Interviewer: The target is an SGNH domain-containing protein from Streptomyces: MLVVGDSWARDAASGIAAAFHGKGQVKDASVLACGIRKPINPMPNRHCPDWEREWPALMDKVRPDAVLLSVQWDAAEQQIDPGGKPVTIRDDKARKRFVVNLDRAVRILSRRGTPVYVFGSTFAHVPGSVAVLLSGILLEFSKKYPGVHYLDIYHQLCNDLNQCPKKMSGVPVYGTDVHTSKETKVRLGNWILNSMFHR

The starting minibinder is: VKRFFRIMTTRKARKALRSGILVFRLLRRLGLLGRITEKQLEAIIRDVFADVDFPSEEEKRRFVRDFVRALLRE

Co-folded model of the target and the binder:
Amino acid sequence: MLVVGDSWARDAASGIAAAFHGKGQVKDASVLACGIRKPINPMPNRHCPDWEREWPALMDKVRPDAVLLSVQWDAAEQQIDPGGKPVTIRDDKARKRFVVNLDRAVRILSRRGTPVYVFGSTFAHVPGSVAVLLSGILLEFSKKYPGVHYLDIYHQLCNDLNQCPKKMSGVPVYGTDVHTSKETKVRLGNWILNSMFHR
Amino acid sequence: VKRFFRIMTTRKARKALRSGILVFRLLRRLGLLGRITEKQLEAIIRDVFADVDFPSEEEKRRFVRDFVRALLRE
């Protein structure tokens, strides 16, 4: 299994590795604060991959049975002008650019018939309207491409009353940062595997 | 819908109204509309209007509430 995209993919990769109990392999090629956006002002001490060039080669080298793609930060940090401030995908130009990039990424990752799994917004760290837009776009891609599968992460991190609590069943959902706790990573990993293999 | 036209004379306001409708339709497609409260829906929709100038916060809250209720009747 190959994991690509931003640091939320790293959270998922950690949980999947733990859930495999050594019975499967996870290649984590995710990059912190990177997704499929092409920022004009790259972050200091950080180089986002040229995914259009690097992901075809990575697919050929790894030959994964499945791909997990995370694009959470792409919804909130799009840059459409040189030197301009980042915008969310509420902006029409940013959203269209995101959709174009997502379409290219999905075609690269799925061209060998490899299933591509995407998960919607976590809702916890972006405005609600942005989270809805991201999740809606990802759901529509799963309907457009038979090999693209939507995973509803919202219901793993938020309860049926649509509250996104800091604890679920007495266990912290998040660690000391914006990322999930160790226990939540394992829960998400098991959920992802169950969703992929209908178990 | 015509009730919102008088406030929506600017380009920003018209864009926000379209985006609000889009967000509502996506909530329905995602299966979330029956799982969120009206108050939660108002918060999500209010976020769409973050950059639109209103005379006051009270008028903004009332506008968003009326807009959400109109959307729910569909």

Designer: No binder here has been made or tested; all structures and outcomes are predictions.

Interviewer: Does the binder mutation L26Y raise, lower or preserve binding?

Designer: It raises predicted binding greatly and becomes the baseline. On binder helix 2, leucine packs against target V132, L133 and G136. Tyrosine gives up V132 but reaches I137 and E140, so its larger ring probably covers this target helix better. Binder S19 also gains a hydrogen bond to target R90's backbone.

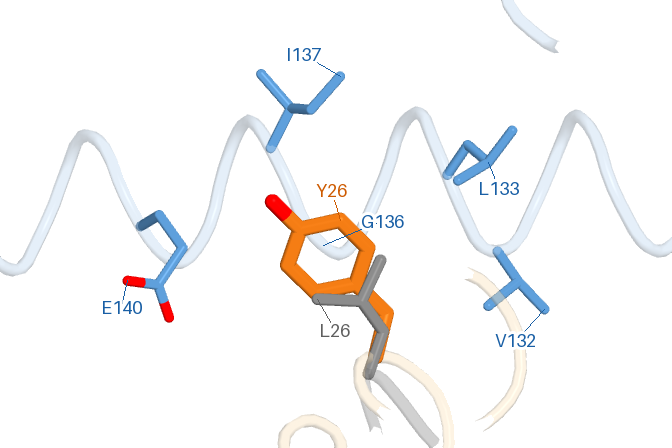
L26Y, old side chain gray and new orange, with target V132, L133, G136, I137 and E140 in blue. Here and below, any dashes link polar atoms that lie close in one sampled model; a bond that most other predictions lack is treated as absent in the text.

Interviewer: How would you characterise V23T with R29H?

Designer: Unfavourable: predicted binding suffers. Threonine loses valine's contact with target L133, and histidine drops the salt bridge to target E140. A polar group may suit the greasy patch around L133 poorly, but neither mutation is isolated.

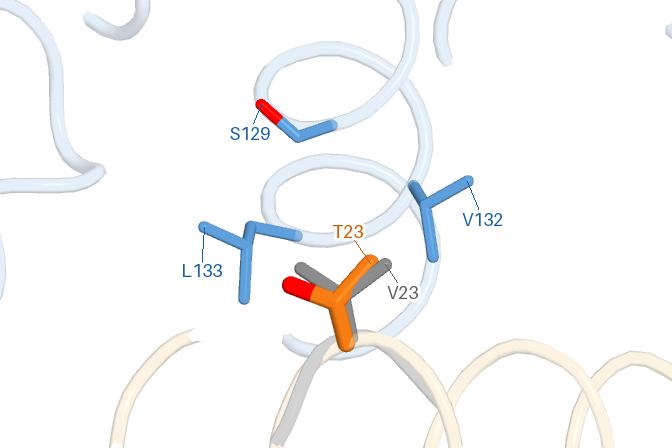
V23T with target S129, V132 and L133.

Interviewer: Do V23Y and L32Y give the target a stronger partner?

Designer: No, a far weaker one is predicted. In the baseline, binder V23 sits against target S129, V132 and L133, and binder L32 against target Y154. The variant cannot be placed reliably, so crowding by the rings is only a guess.

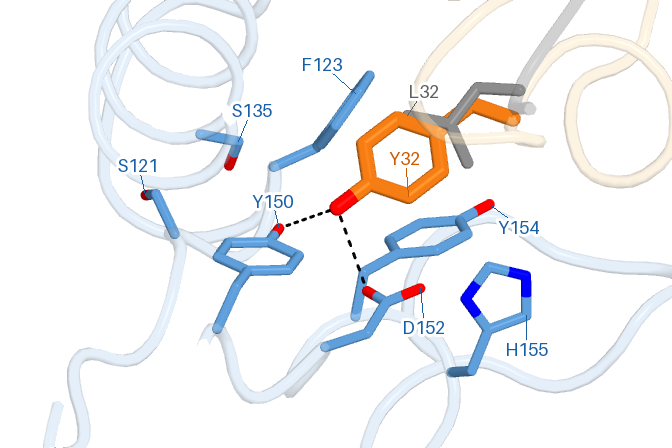
L32Y with nearby target residues, including F123, Y150 and Y154.

Interviewer: Which way does L30Q move binding, if at all?

Designer: It lowers predicted binding sharply. Leucine lies against target S135, G136, L139 and Y150; glutamine keeps only L139, and binder L32 loses target Y154. This spot apparently needs a nonpolar side chain.

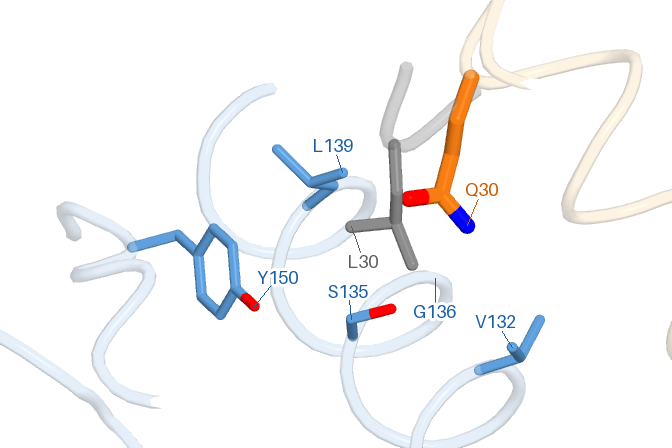
L30Q with target S135, G136, L139 and Y150.

Interviewer: What is the effect of L30Y with I44M?

Designer: Modelled binding suffers. Methionine, on helix 3, adds target V132, but tyrosine loses target S135 and Y150. The ring may fit less neatly than leucine, though either mutation could be responsible.

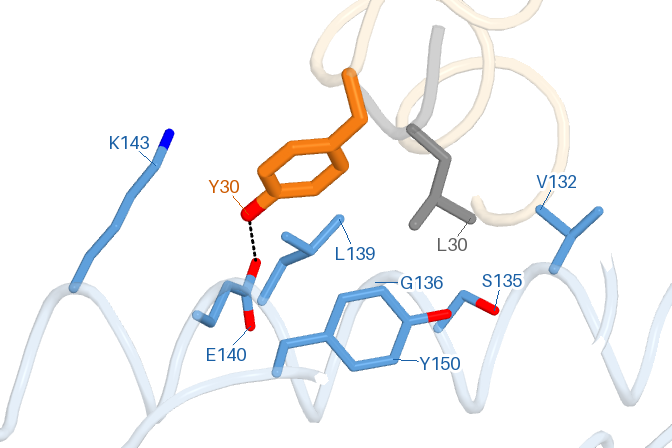
L30Y with target S135, G136, L139 and Y150.

Interviewer: Do K15Q and I36L make a stronger partner than the baseline?

Designer: Yes, a stronger one by prediction, and both carry forward. Lysine has no stable contact, whereas glutamine rests against target D91 and D92 and hydrogen bonds to D92's backbone. Binder position 36 loses its hold on target N162, so glutamine seems the likelier contributor.

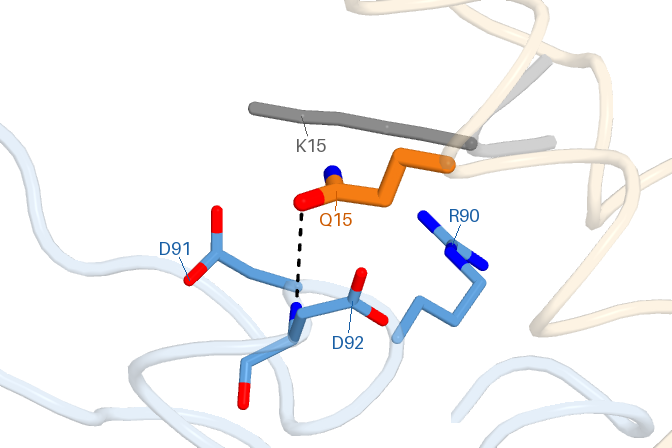
K15Q with target R90, D91 and D92.

Interviewer: Do K39E and A50Q raise, lower or preserve binding?

Designer: They raise computed binding and join the baseline. Glutamine reaches from a binder loop to hydrogen bond with target R90, which alanine's side chain cannot do. Binder position 39 has no lasting contact either way, but its charge reversal could still matter.

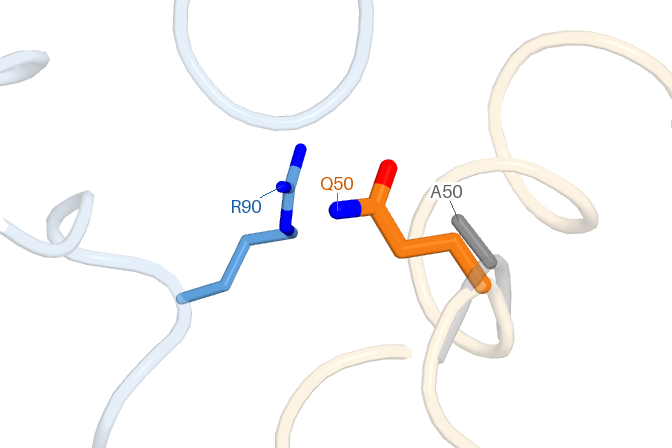
A50Q with target R90.

Interviewer: How do R18M and V23Q fare?

Designer: Unfavourably: expected binding falls. Methionine forfeits the salt bridge to target D92, and binder Q15 stops packing there too. Glutamine at binder position 23 adds a hydrogen bond to target S129's backbone, but that does not rescue the pair.

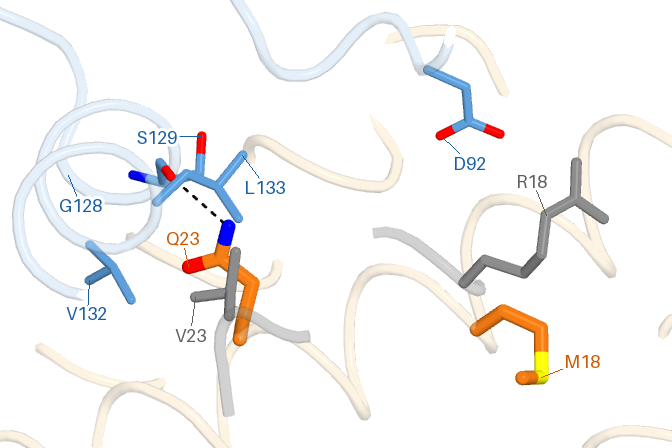
V23Q and R18M with target D92, S129, V132 and L133.

Interviewer: Does S19T give a stronger partner?

Designer: No, a roughly equivalent one is predicted, so serine stays. Both hydroxyl-bearing residues bond to target R90's backbone. Threonine adds packing there, perhaps offset by binder Q50 losing its bond to R90 and binder V23 losing target S129.

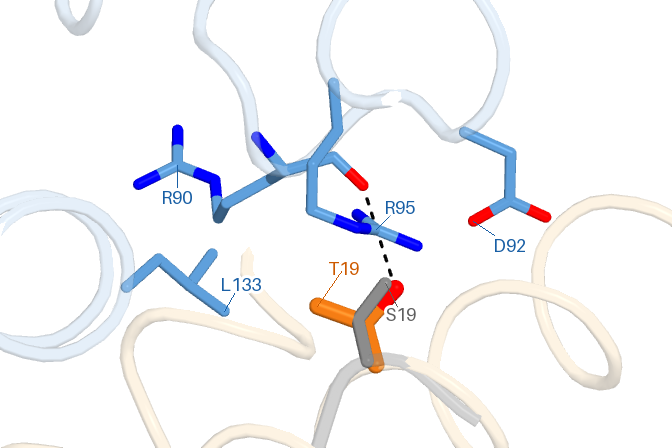
S19T with target R90, D92, R95 and L133.

Interviewer: What happens to binding with L22A and D47G?

Designer: It drops steeply in the prediction, and the binder shifts position. Alanine hardly reaches target R95 and L133, where leucine packs. Glycine removes aspartate's salt bridge to target R90 and hydrogen bonds to target S129, leaving a backbone bond to R90. Two anchors seem to go at once.

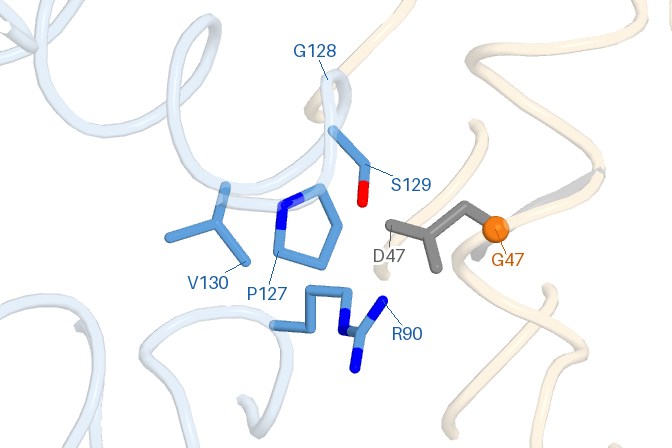
D47G with target R90 and P127 through V130.

Interviewer: How would you describe the effect of L27E with I44L?

Designer: Unfavourable for modelled binding. The new leucine adds target G128 and V132, but glutamate only grazes V132, and binder L30 and L32 lose target Y150 and Y154, respectively. A charge beside that nonpolar valine is plausibly costly.

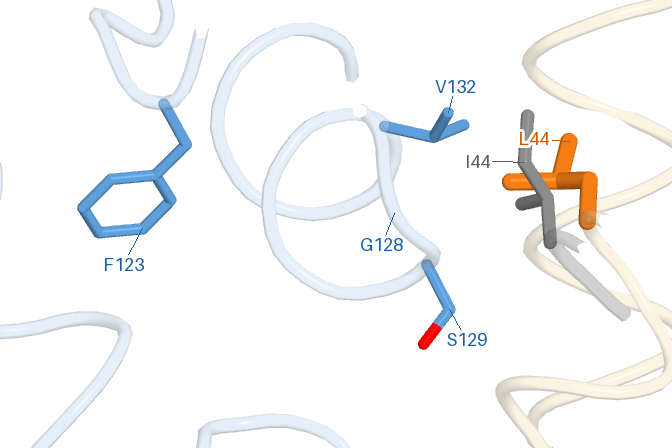
I44L with target F123, G128, S129 and V132.

Interviewer: Is the variant with R29L and R35K a stronger partner?

Designer: Yes, it is predicted to be, and it becomes the baseline. Leucine trades a salt bridge with target E140 for packing against target L139, while binder Y26 gains a hydrogen bond to E140. Lysine loses arginine's salt bridge to target D160. Nonpolar packing may be worth more here than those charge pairs, though the credit cannot be divided.

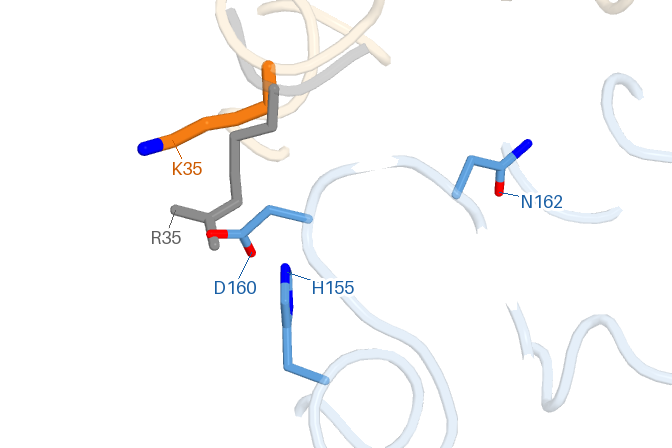
R35K with target H155, D160 and N162.

Interviewer: Do L36F and D47P raise, lower or preserve binding?

Designer: They lower predicted binding. Binder L36 by now touches target N162, and phenylalanine adds target L161. Proline, however, loses aspartate's bonds to target R90 and S129, which probably outweighs that gain.

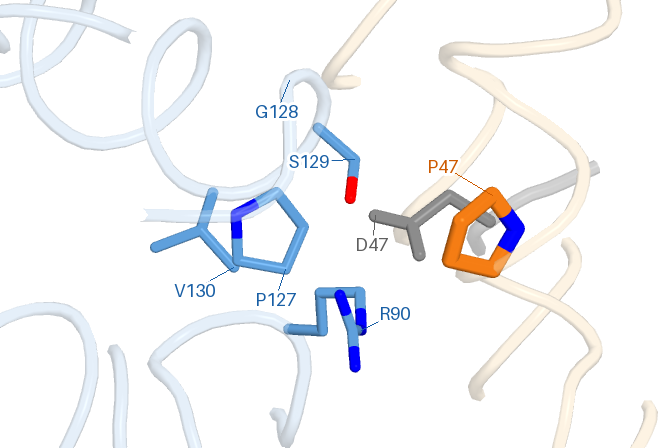
D47P with target R90 and P127 through V130.

Interviewer: What effect do L27V and Q40M have?

Designer: Computed binding suffers. Valine still meets target V132, and binder position 40 only skims the target before and after. Binder V23 loses target S129, but the contacts offer little explanation.

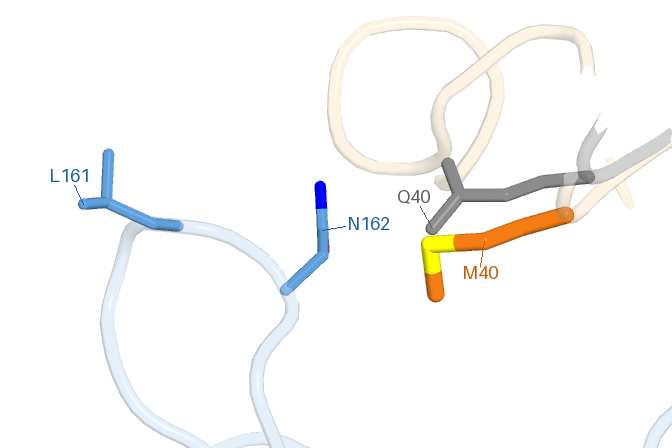
Q40M with target L161 and N162.

Interviewer: Does L27V make a stronger partner alongside Q40E?

Designer: No, a weaker one by prediction. Valine keeps target V132, glutamate just brushes target N162, and binder D47 loses its bond to target S129's backbone. The shared L27V is a suspect, although replacing binder Q40 could hurt in both variants.

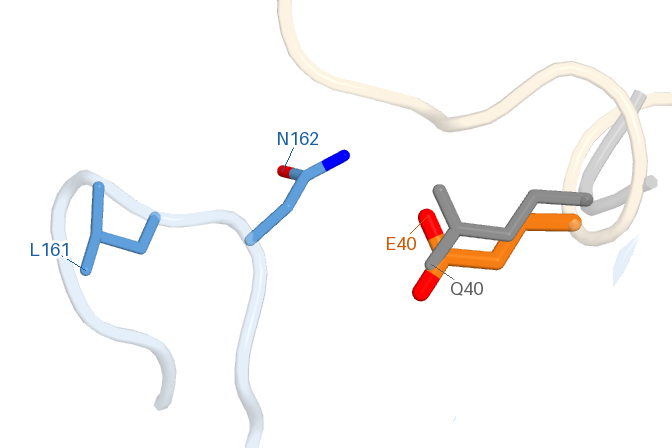
Q40E with target L161 and N162.

Interviewer: Where do V23G and Y26H take binding?

Designer: Far lower in the prediction, with no dependable bound arrangement. Glycine removes the side chain facing target S129, V132 and L133, and histidine is smaller than the tyrosine spanning target L133 to E140. Lost central packing is a reasonable inference.

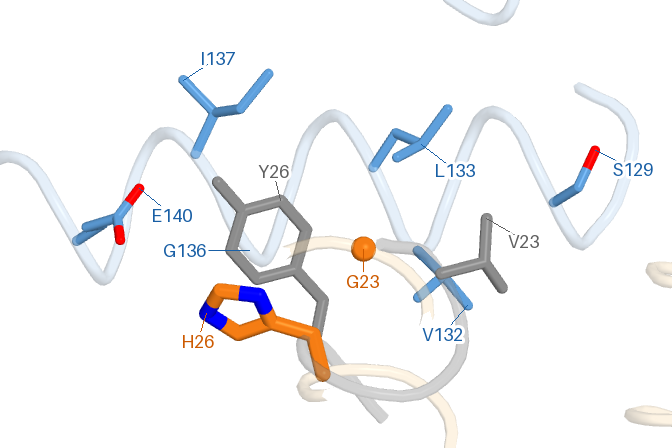
Y26H and V23G laid onto the baseline's pose, with target S129, V132, L133, G136, I137 and E140.

Interviewer: Which design is best overall?

Designer: The one carrying K15Q, Y26 in place of leucine, R29L, R35K, I36L, K39E and A50Q. Its interface is confidently modelled, and it is predicted to bind far better than the start: VKRFFRIMTTRKARQALRSGILVFRYLRLLGLLGKLTEEQLEAIIRDVFQDVDFPSEEEKRRFVRDFVRALLRE

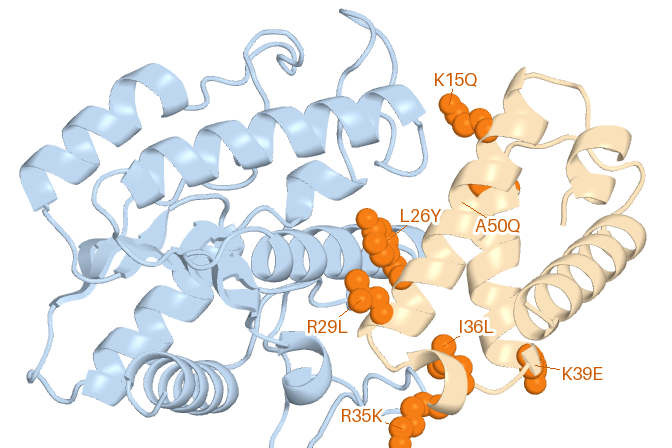
The final complex, target pale blue and binder pale orange, with side chains that differ from the start as orange spheres.

Interviewer: What does this target want from a binder?

Designer: The predictions favour a largely nonpolar face on binder helix 2, laid along the target helix from S129 to E140. The clearest evidence, from single mutations, supports tyrosine at binder position 26 and leucine at 30. Around them, the best design has a compact valine at 23 and leucines at 22, 27, 29 and, in the following loop, 32.

Beside that patch, they favour polar partners. Binder Q15 and R18 meet target D92, a small hydroxyl side chain at binder position 19 meets target R90's backbone, and the acidic binder D47 links target R90 and S129.

They disfavour glutamine at binder position 30. With less certainty, because the mutations come in pairs, they also argue against polar or bulky replacements at 23, a charge or shorter side chain at 27, tyrosine at 30 or 32, shrinking 22, 23 or 26, and giving up R18 or D47.